Client: The target is conjugal transfer protein TraR from Nitrospirota: MKKTERKKLAEKIAFEIDEVKRHITLMEEAAKLLSPECSSGRSSRKEMIRAKSTSEGELRSAKVRINKLERALKKIDAPDFGICFICEQAIPVARLMEMPETTRCIKCEDE

The starting minibinder is: QIEFDFDRMEDRDLEELARMLLKLLKEIIEKNPDPAKDFAAKAIQLIGTFVSGNRDERKSALKEMEKLIEALESQ

The predicted pose of the binder on its target:
């Protein structure tokens, strides 16, 4: 992988990390709307519980995404970065730009 | 009465609008907490749609947040 391609990919990964972090703060601010106790009818309380559960699931997914991107960024300068774990061929740059955490080329992923 | 041209806004501008609408909603709910139950749950759902959705879904979620705020302000 060329030095300029590594630099461009690292910048893309860093940009995506910042984007996901901003989305996390949006979701955390929205979760602050939840009242611990709501004296209105049962349907309002059930909707609040469902909304909290959905929000927590999305936060968990976003944190997993950040972890994957951070690991890719740490490994981007490694000599085996961008090499398919299965066939040991170079993973296309376009696939790495779309999915920097991937360890398999499209051919090995589909098979 | 503020009208936003969603079609001309960059993704970063849509994020900033989402933050502004959420802040405004929080201020309205804090002034009158009793209606917060249904509106808070809806707002959380709309933010979830915004962060996980494509550009069209993001625009739709923000339009729904504006309608939610208008409904609260008209009470």
């Amino acid at each position: 992988m060329k030095k300029t391609e590594r630099k461009k990919l690292a910048e893309k990964i860093a940009f995506e990390i910042d984007e996901v972090k901003r989305h996390i703060t949006l979701m955390e601010e929205a979760a602050k709307l939840l009242s611990p106790e709501c004296s209105s009818g049962r349907s309002s309380r059930k909707e609040m519980i469902r909304a909290k559960s959905t929000s927590e699931g999305e936060l968990r997914s976003a944190k997993v995404r950040i972890n994957k991107l951070e690991r890719a960024l740490k490994k981007i300068d490694a000599p085996d970065f961008g090499i398919c774990f299965i066939c040991e061929q170079a993973i296309p740059v376009a696939r790495l730009m779309e999915m920097p955490e991937t360890t398999r080329c499209i051919k090995c992923e589909d098979e | 009465q503020i009208e936003f041209d969603f079609d001309r806004m960059e993704d970063r501008d849509l994020e900033e609008l989402a933050r502004m609408l959420l802040k405004l909603l929080k201020e309205i709910i804090e002034k009158n907490p009793d209606p917060a139950k249904d509106f808070a749950a809806k707002a959380i759902q709309l933010i979830g749609t915004f962060v996980s959705g494509n550009r069209d879904e993001r625009k739709s979620a923000l339009k729904e947040m504006e309608k939610l705020i208008e409904a609260l302000e008209s009470q």

Consultant: All structures and binding effects here are computed, not measured.

Client: The binder's I47 rests against target L26, M27 and A30. Will I to V at position 47 let the binder engage the target more strongly?

Consultant: No, about as strongly in the prediction, so the parent sequence stays. Valine reaches the same residues, suggesting that isoleucine's extra carbon adds little.

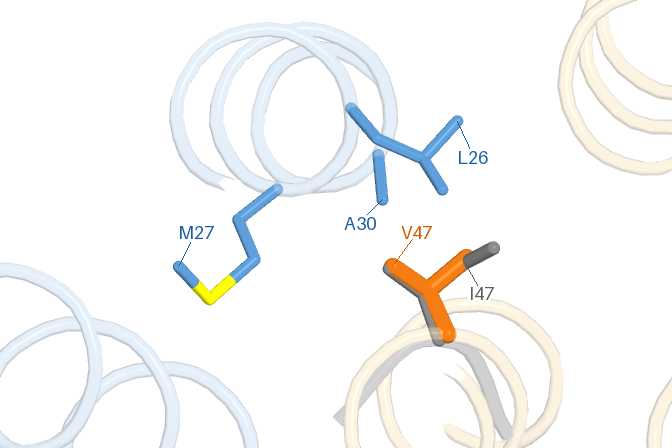
I to V at position 47, with the old side chain gray, the new one orange, and target L26, M27 and A30 blue. Here and below, any dashes link polar atoms that lie close in one sampled model; a bond that most other predictions lack is treated as absent in the text.

Client: In binder helix 3, R58 only grazes target E19 and H23. What happens to binding with R to H at position 58?

Consultant: Predicted binding gets far weaker, with no dependable bound arrangement. Those light contacts hardly explain it, though the shorter, mostly neutral histidine may lose an attraction to E19.

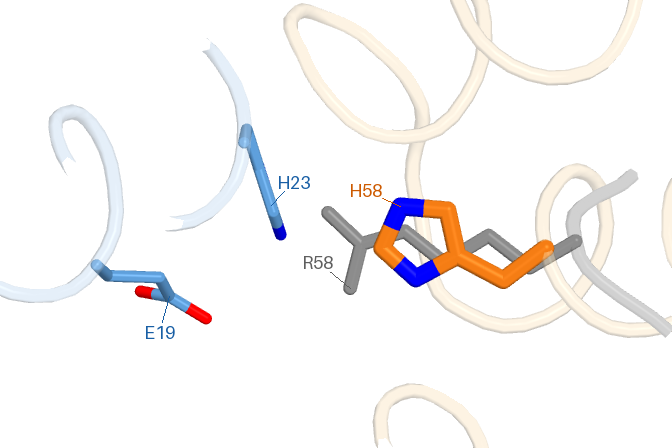
R to H at position 58, beside target E19 and H23.

Client: D38, in binder helix 2, brushes target S44. How does D to E at position 38 affect the thermodynamic favourability of binding?

Consultant: It is predicted to be essentially unaffected. The longer side chain keeps the charge and still only skims S44.

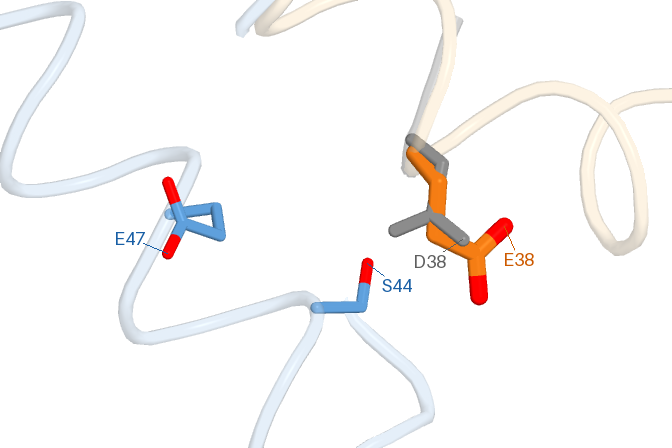
D to E at position 38, near target S44 and E47.

Client: K26, in binder helix 1, leans on target L33. Will K to Q at position 26 strengthen engagement?

Consultant: No, modelled binding is about as strong. Glutamine also meets L33, so that contact probably depends on the side chain's carbons more than its charge.

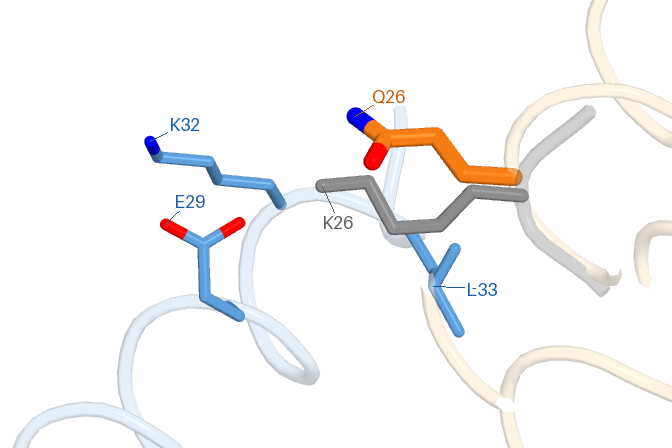
K to Q at position 26, with target E29, K32 and L33.

Client: Binder K37, in helix 2, lies against the target's loop at C38, S40 and S44. What happens with K to A at position 37?

Consultant: Predicted binding improves, and this design becomes the parent sequence. Alanine only brushes target C38, S44 and M48, while binder E15 settles against target R22. The loop may accommodate a small side chain more easily than a long, charged one.

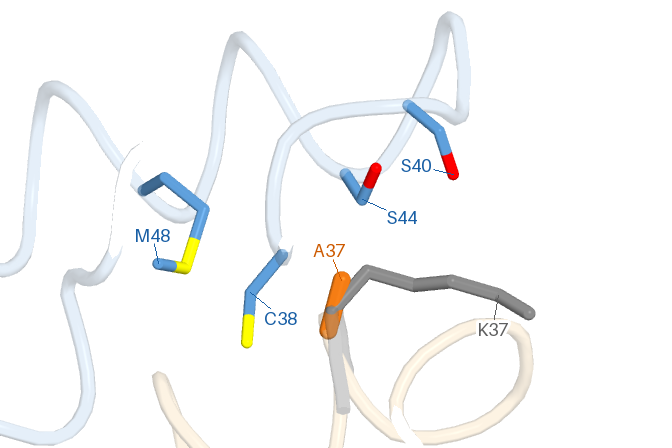
K to A at position 37, with target C38, S40, S44 and M48.

Client: Binder F50, in helix 2, contacts target L26. How does F to Y at position 50 affect favourability?

Consultant: It is about level in the prediction, so F50 stays. Tyrosine holds L26, and binder I44 picks up target L33. The added hydroxyl seems to offer little.

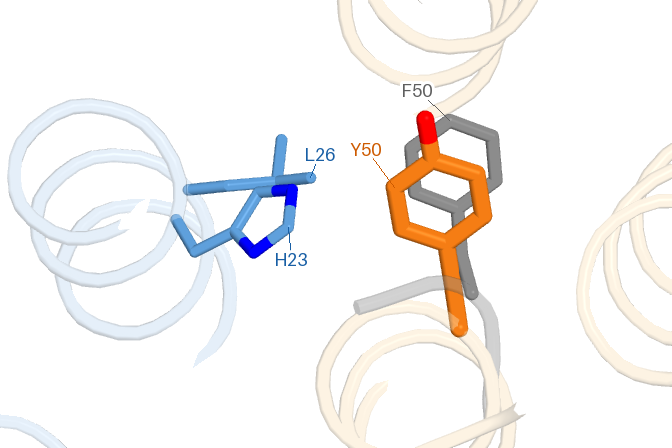
F to Y at position 50, beside target H23 and L26.

Client: Binder E15, in helix 1, lies against target R22 and forms a salt bridge with it, while A41 in binder helix 2 meets target E47. Will E to Q at position 15 plus A to W at position 41 strengthen engagement?

Consultant: No, predicted engagement is far weaker, and the binder has no clear placement. Losing the charge pair could be responsible, as could crowding by tryptophan; this design cannot separate them.

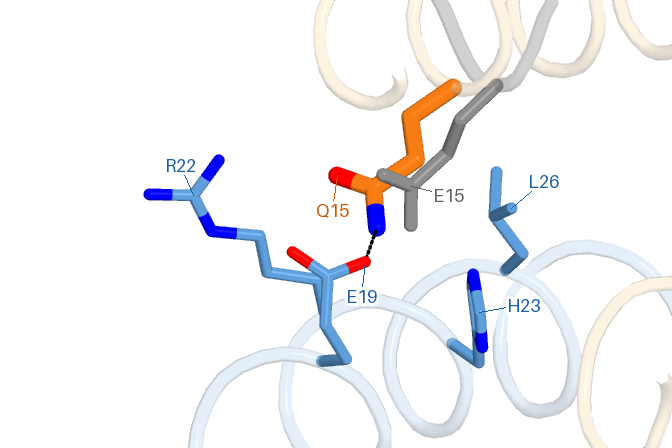
E to Q at position 15, with target E19, R22, H23 and L26.

Client: L22, in binder helix 1, sits against target E29 and A30. What happens if we go with L to A at position 22?

Consultant: Computed binding gets much weaker, and no reliable complex emerges. Alanine is probably too short to fill the space against the target's helix.

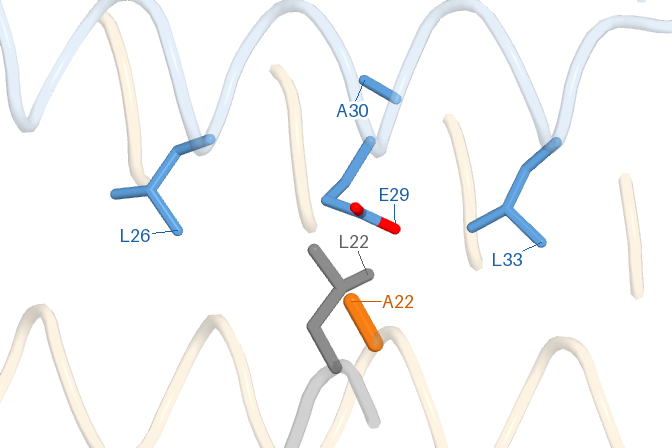
L to A at position 22, with target L26, E29, A30 and L33.

Client: R12, in binder helix 1, touches target R22 despite their shared charge, and the binder's loop residue P33 grazes target C38. How is favourability affected by R to W at position 12 with P to W at position 33?

Consultant: It drops sharply in the prediction, leaving the binding geometry uncertain. Either bulky ring might fit poorly, or the loop might need proline's rigidity, but neither mutation can be singled out.

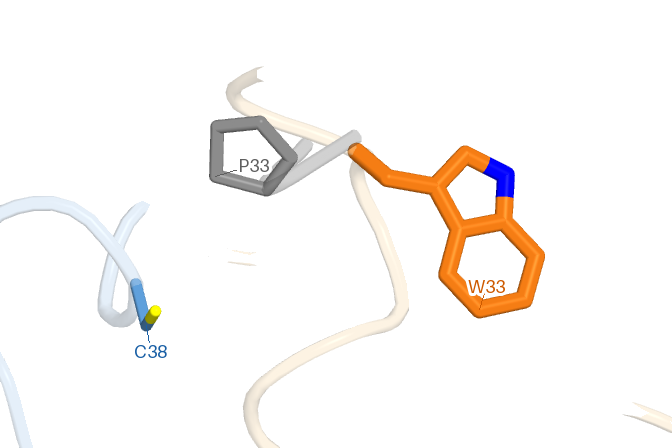
P to W at position 33, overlaid on the parent's bound position near target C38.

Client: R19, in binder helix 1, hydrogen bonds to the target's T25 and R22 backbone and contacts its L26. Will R to I at position 19 give stronger engagement?

Consultant: No, it is predicted to be weaker. Isoleucine keeps L26 but cannot make those hydrogen bonds, a likely cause. Contacts also shift elsewhere: binder helix 1 gains target L26, K32 and C38 contacts, while helix 2 loses some with M27, E47 and A51.

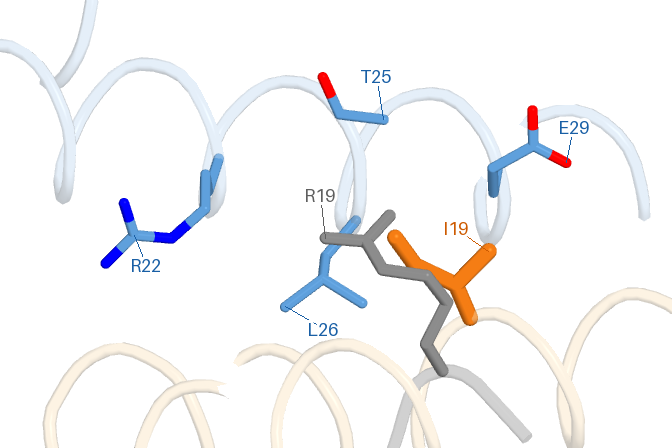
R to I at position 19, with target R22, T25, L26 and E29.

Client: Back to binder R12, which lies against target R22. What happens with R to L at position 12 alone?

Consultant: Expected binding gets far weaker, without a trustworthy docking arrangement. Removing a like-charge pairing looks helpful on paper, so the contacts don't explain this.

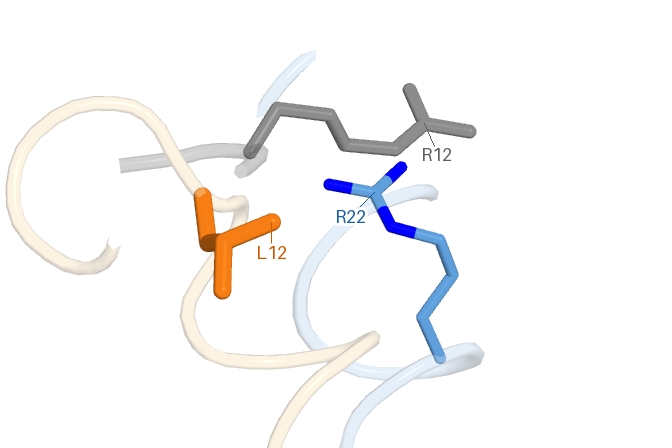
R to L at position 12, overlaid on the parent's bound position beside target R22.

Client: I44, in binder helix 2, nestles against target A30, L34 and A51. How does I to V at position 44 affect favourability?

Consultant: It goes up in the prediction, and V44 joins A37 in the parent sequence. Valine keeps A30 and L34 but lets go of A51. Less bulk may sit more comfortably between the target's helices.

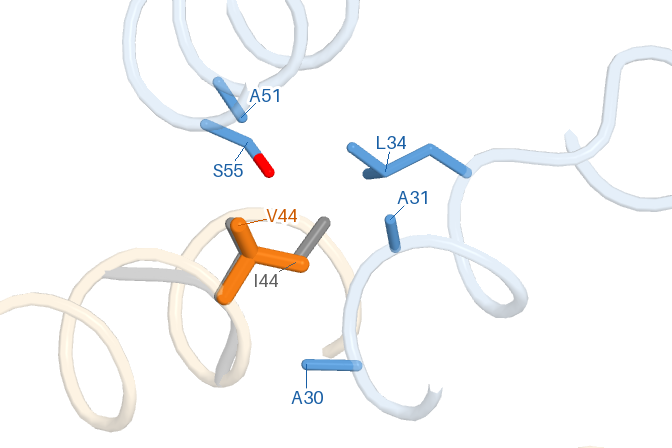
I to V at position 44, with target A30, A31, L34, A51 and S55.

Client: Binder L22 contacts target E29 and A30. Will L to Y at position 22 make the binder hold more strongly?

Consultant: No, far less strongly by prediction, with no well-defined complex. Since alanine also fares badly, this site seems to need a nonpolar side chain near leucine's size and shape.

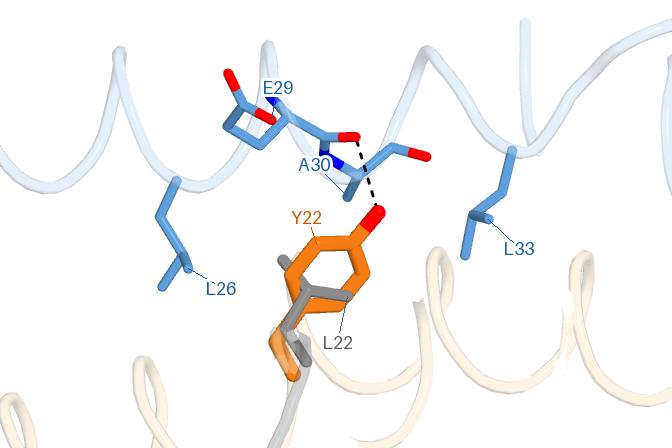
L to Y at position 22, with target L26, E29, A30 and L33.

Client: A40, in binder helix 2, touches target L33. What happens with A to L at position 40?

Consultant: Modelled binding gets much weaker. Leucine meets target M48 instead, and binder A41 and V44 lose target E47 and A30, respectively. The extra bulk probably displaces the helix, and gains elsewhere, including a salt bridge from binder R58 to target E19, don't compensate.

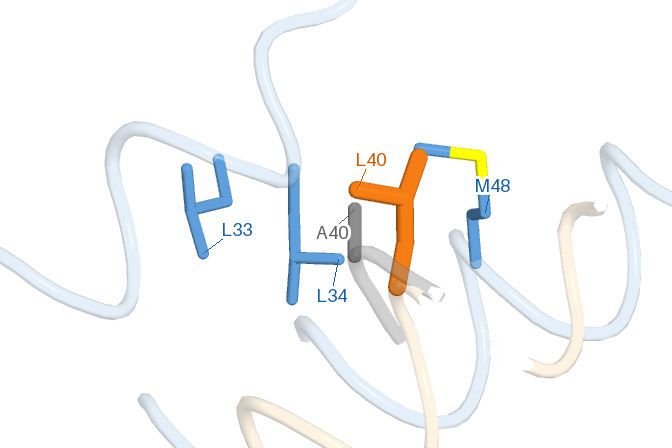
A to L at position 40, with target L33, L34 and M48.

Client: Binder V44 rests on target A30 and L34. How does V to A at position 44 affect favourability?

Consultant: It is predicted to change little, so valine stays. Alanine retains only L34, while binder A37 gains target S39. Avoiding isoleucine's bulk apparently helps, but further trimming adds nothing.

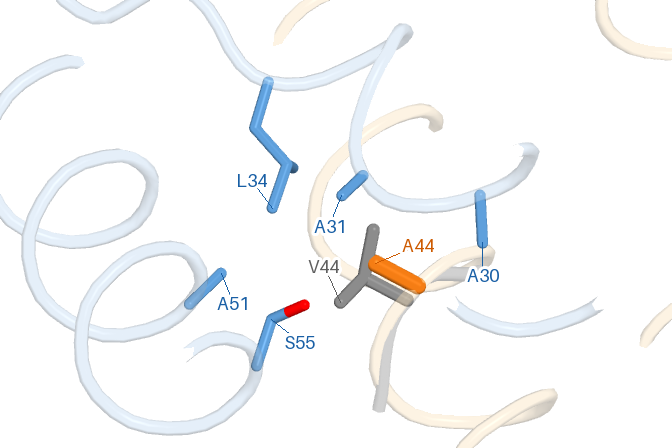
V to A at position 44, with target A30, A31, L34, A51 and S55.

Client: V51, in binder helix 2, contacts target H23 and M27. Will V to T at position 51 strengthen engagement?

Consultant: No, computed binding is about as strong. Threonine keeps both contacts, probably because its shape resembles valine's, and binder E15 gains a hydrogen bond to H23. The parent sequence is unchanged.

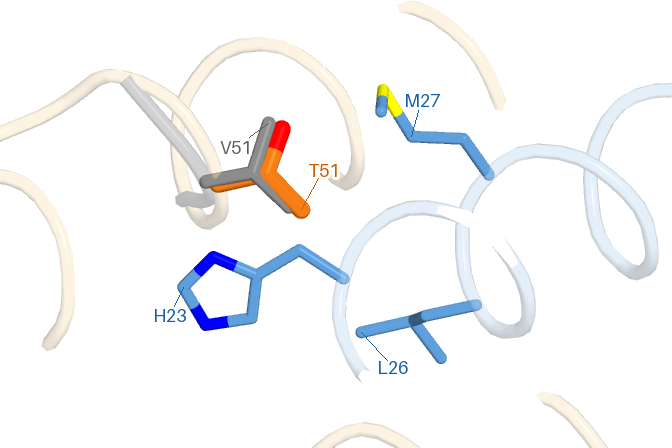
V to T at position 51, with target H23, L26 and M27.

Client: In binder helix 2, Q45 has no lasting target contact and G48 just skims target E58. What happens with Q to L at position 45 plus G to A at position 48?

Consultant: Predicted binding improves, and both enter the parent sequence. L45 lies along target R50, A51 and T54, and A48 meets target M27 as binder V51 releases it. More buried nonpolar surface and a steadier helix are plausible reasons, though neither mutation can be credited alone.

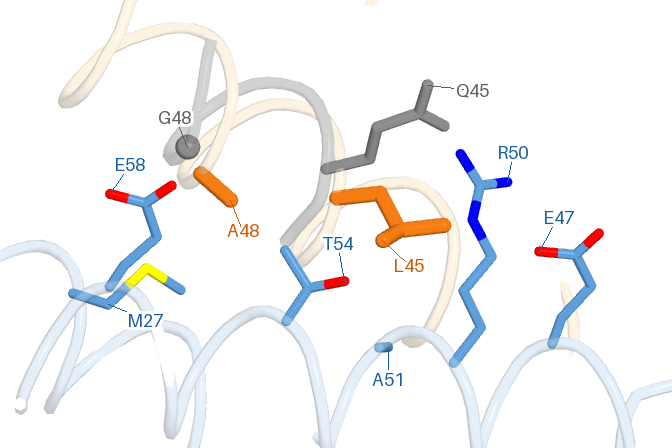
Q to L at position 45 and G to A at position 48, with target M27, R50, A51, T54 and E58.

Client: Binder E15 touches target R22 and H23, forming a salt bridge with R22, and binder A40 touches target L33. How is favourability affected by E to M at position 15 with A to L at position 40?

Consultant: It goes down in the prediction. M15 contacts target R22 and L26 without the salt bridge, and L40 contacts target L33 and C38. Binder R19 loses its hydrogen bonds, and binder R12 leaves R22. Disrupting this polar cluster may be the cost, but either mutation could contribute.

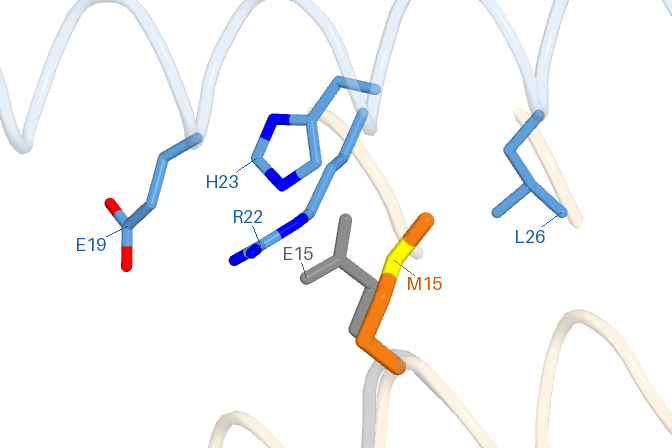
E to M at position 15, with target E19, R22, H23 and L26.

Client: Which design comes out best overall?

Consultant: The one carrying A37, V44, L45 and A48, predicted to bind far better than the start: QIEFDFDRMEDRDLEELARMLLKLLKEIIEKNPDPAADFAAKAVLLIATFVSGNRDERKSALKEMEKLIEALESQ

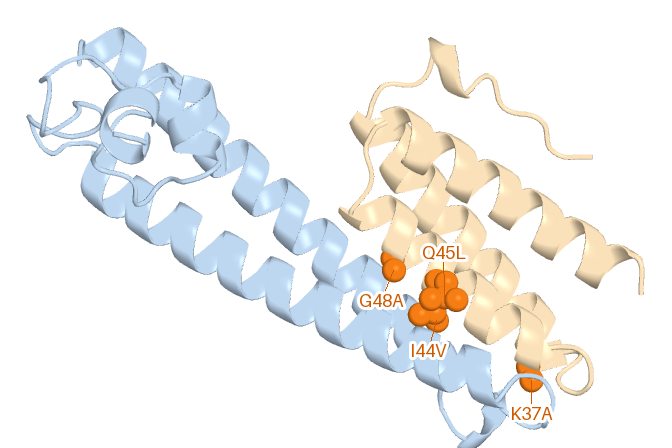
The final complex, with the target pale blue, the binder pale orange and side chains changed from the start as orange spheres.

Client: What does this target want from a binder?

Consultant: The predictions favour a closely fitted nonpolar face. Binder L22, A40, V44, I47 and F50 cover the target's L26, M27, A30, L33 and L34, and the pair L45 and A48 extends that face. They favour leucine at 22, alanine at 37 and 40, and valine or alanine at 44.

They also favour charged binder residues alongside: R12 and E15 at target R22, R19 hydrogen bonding to the target's T25 and R22 backbone, and R58, which pairs with target E19 in the final model. The case for E15 rests only on double mutations.

Conservative changes at binder positions 26, 38, 47, 50 and 51 appear tolerated. The predictions argue against markedly resizing L22, adding bulk at 40, or giving up the arginines at 12, 19 and 58.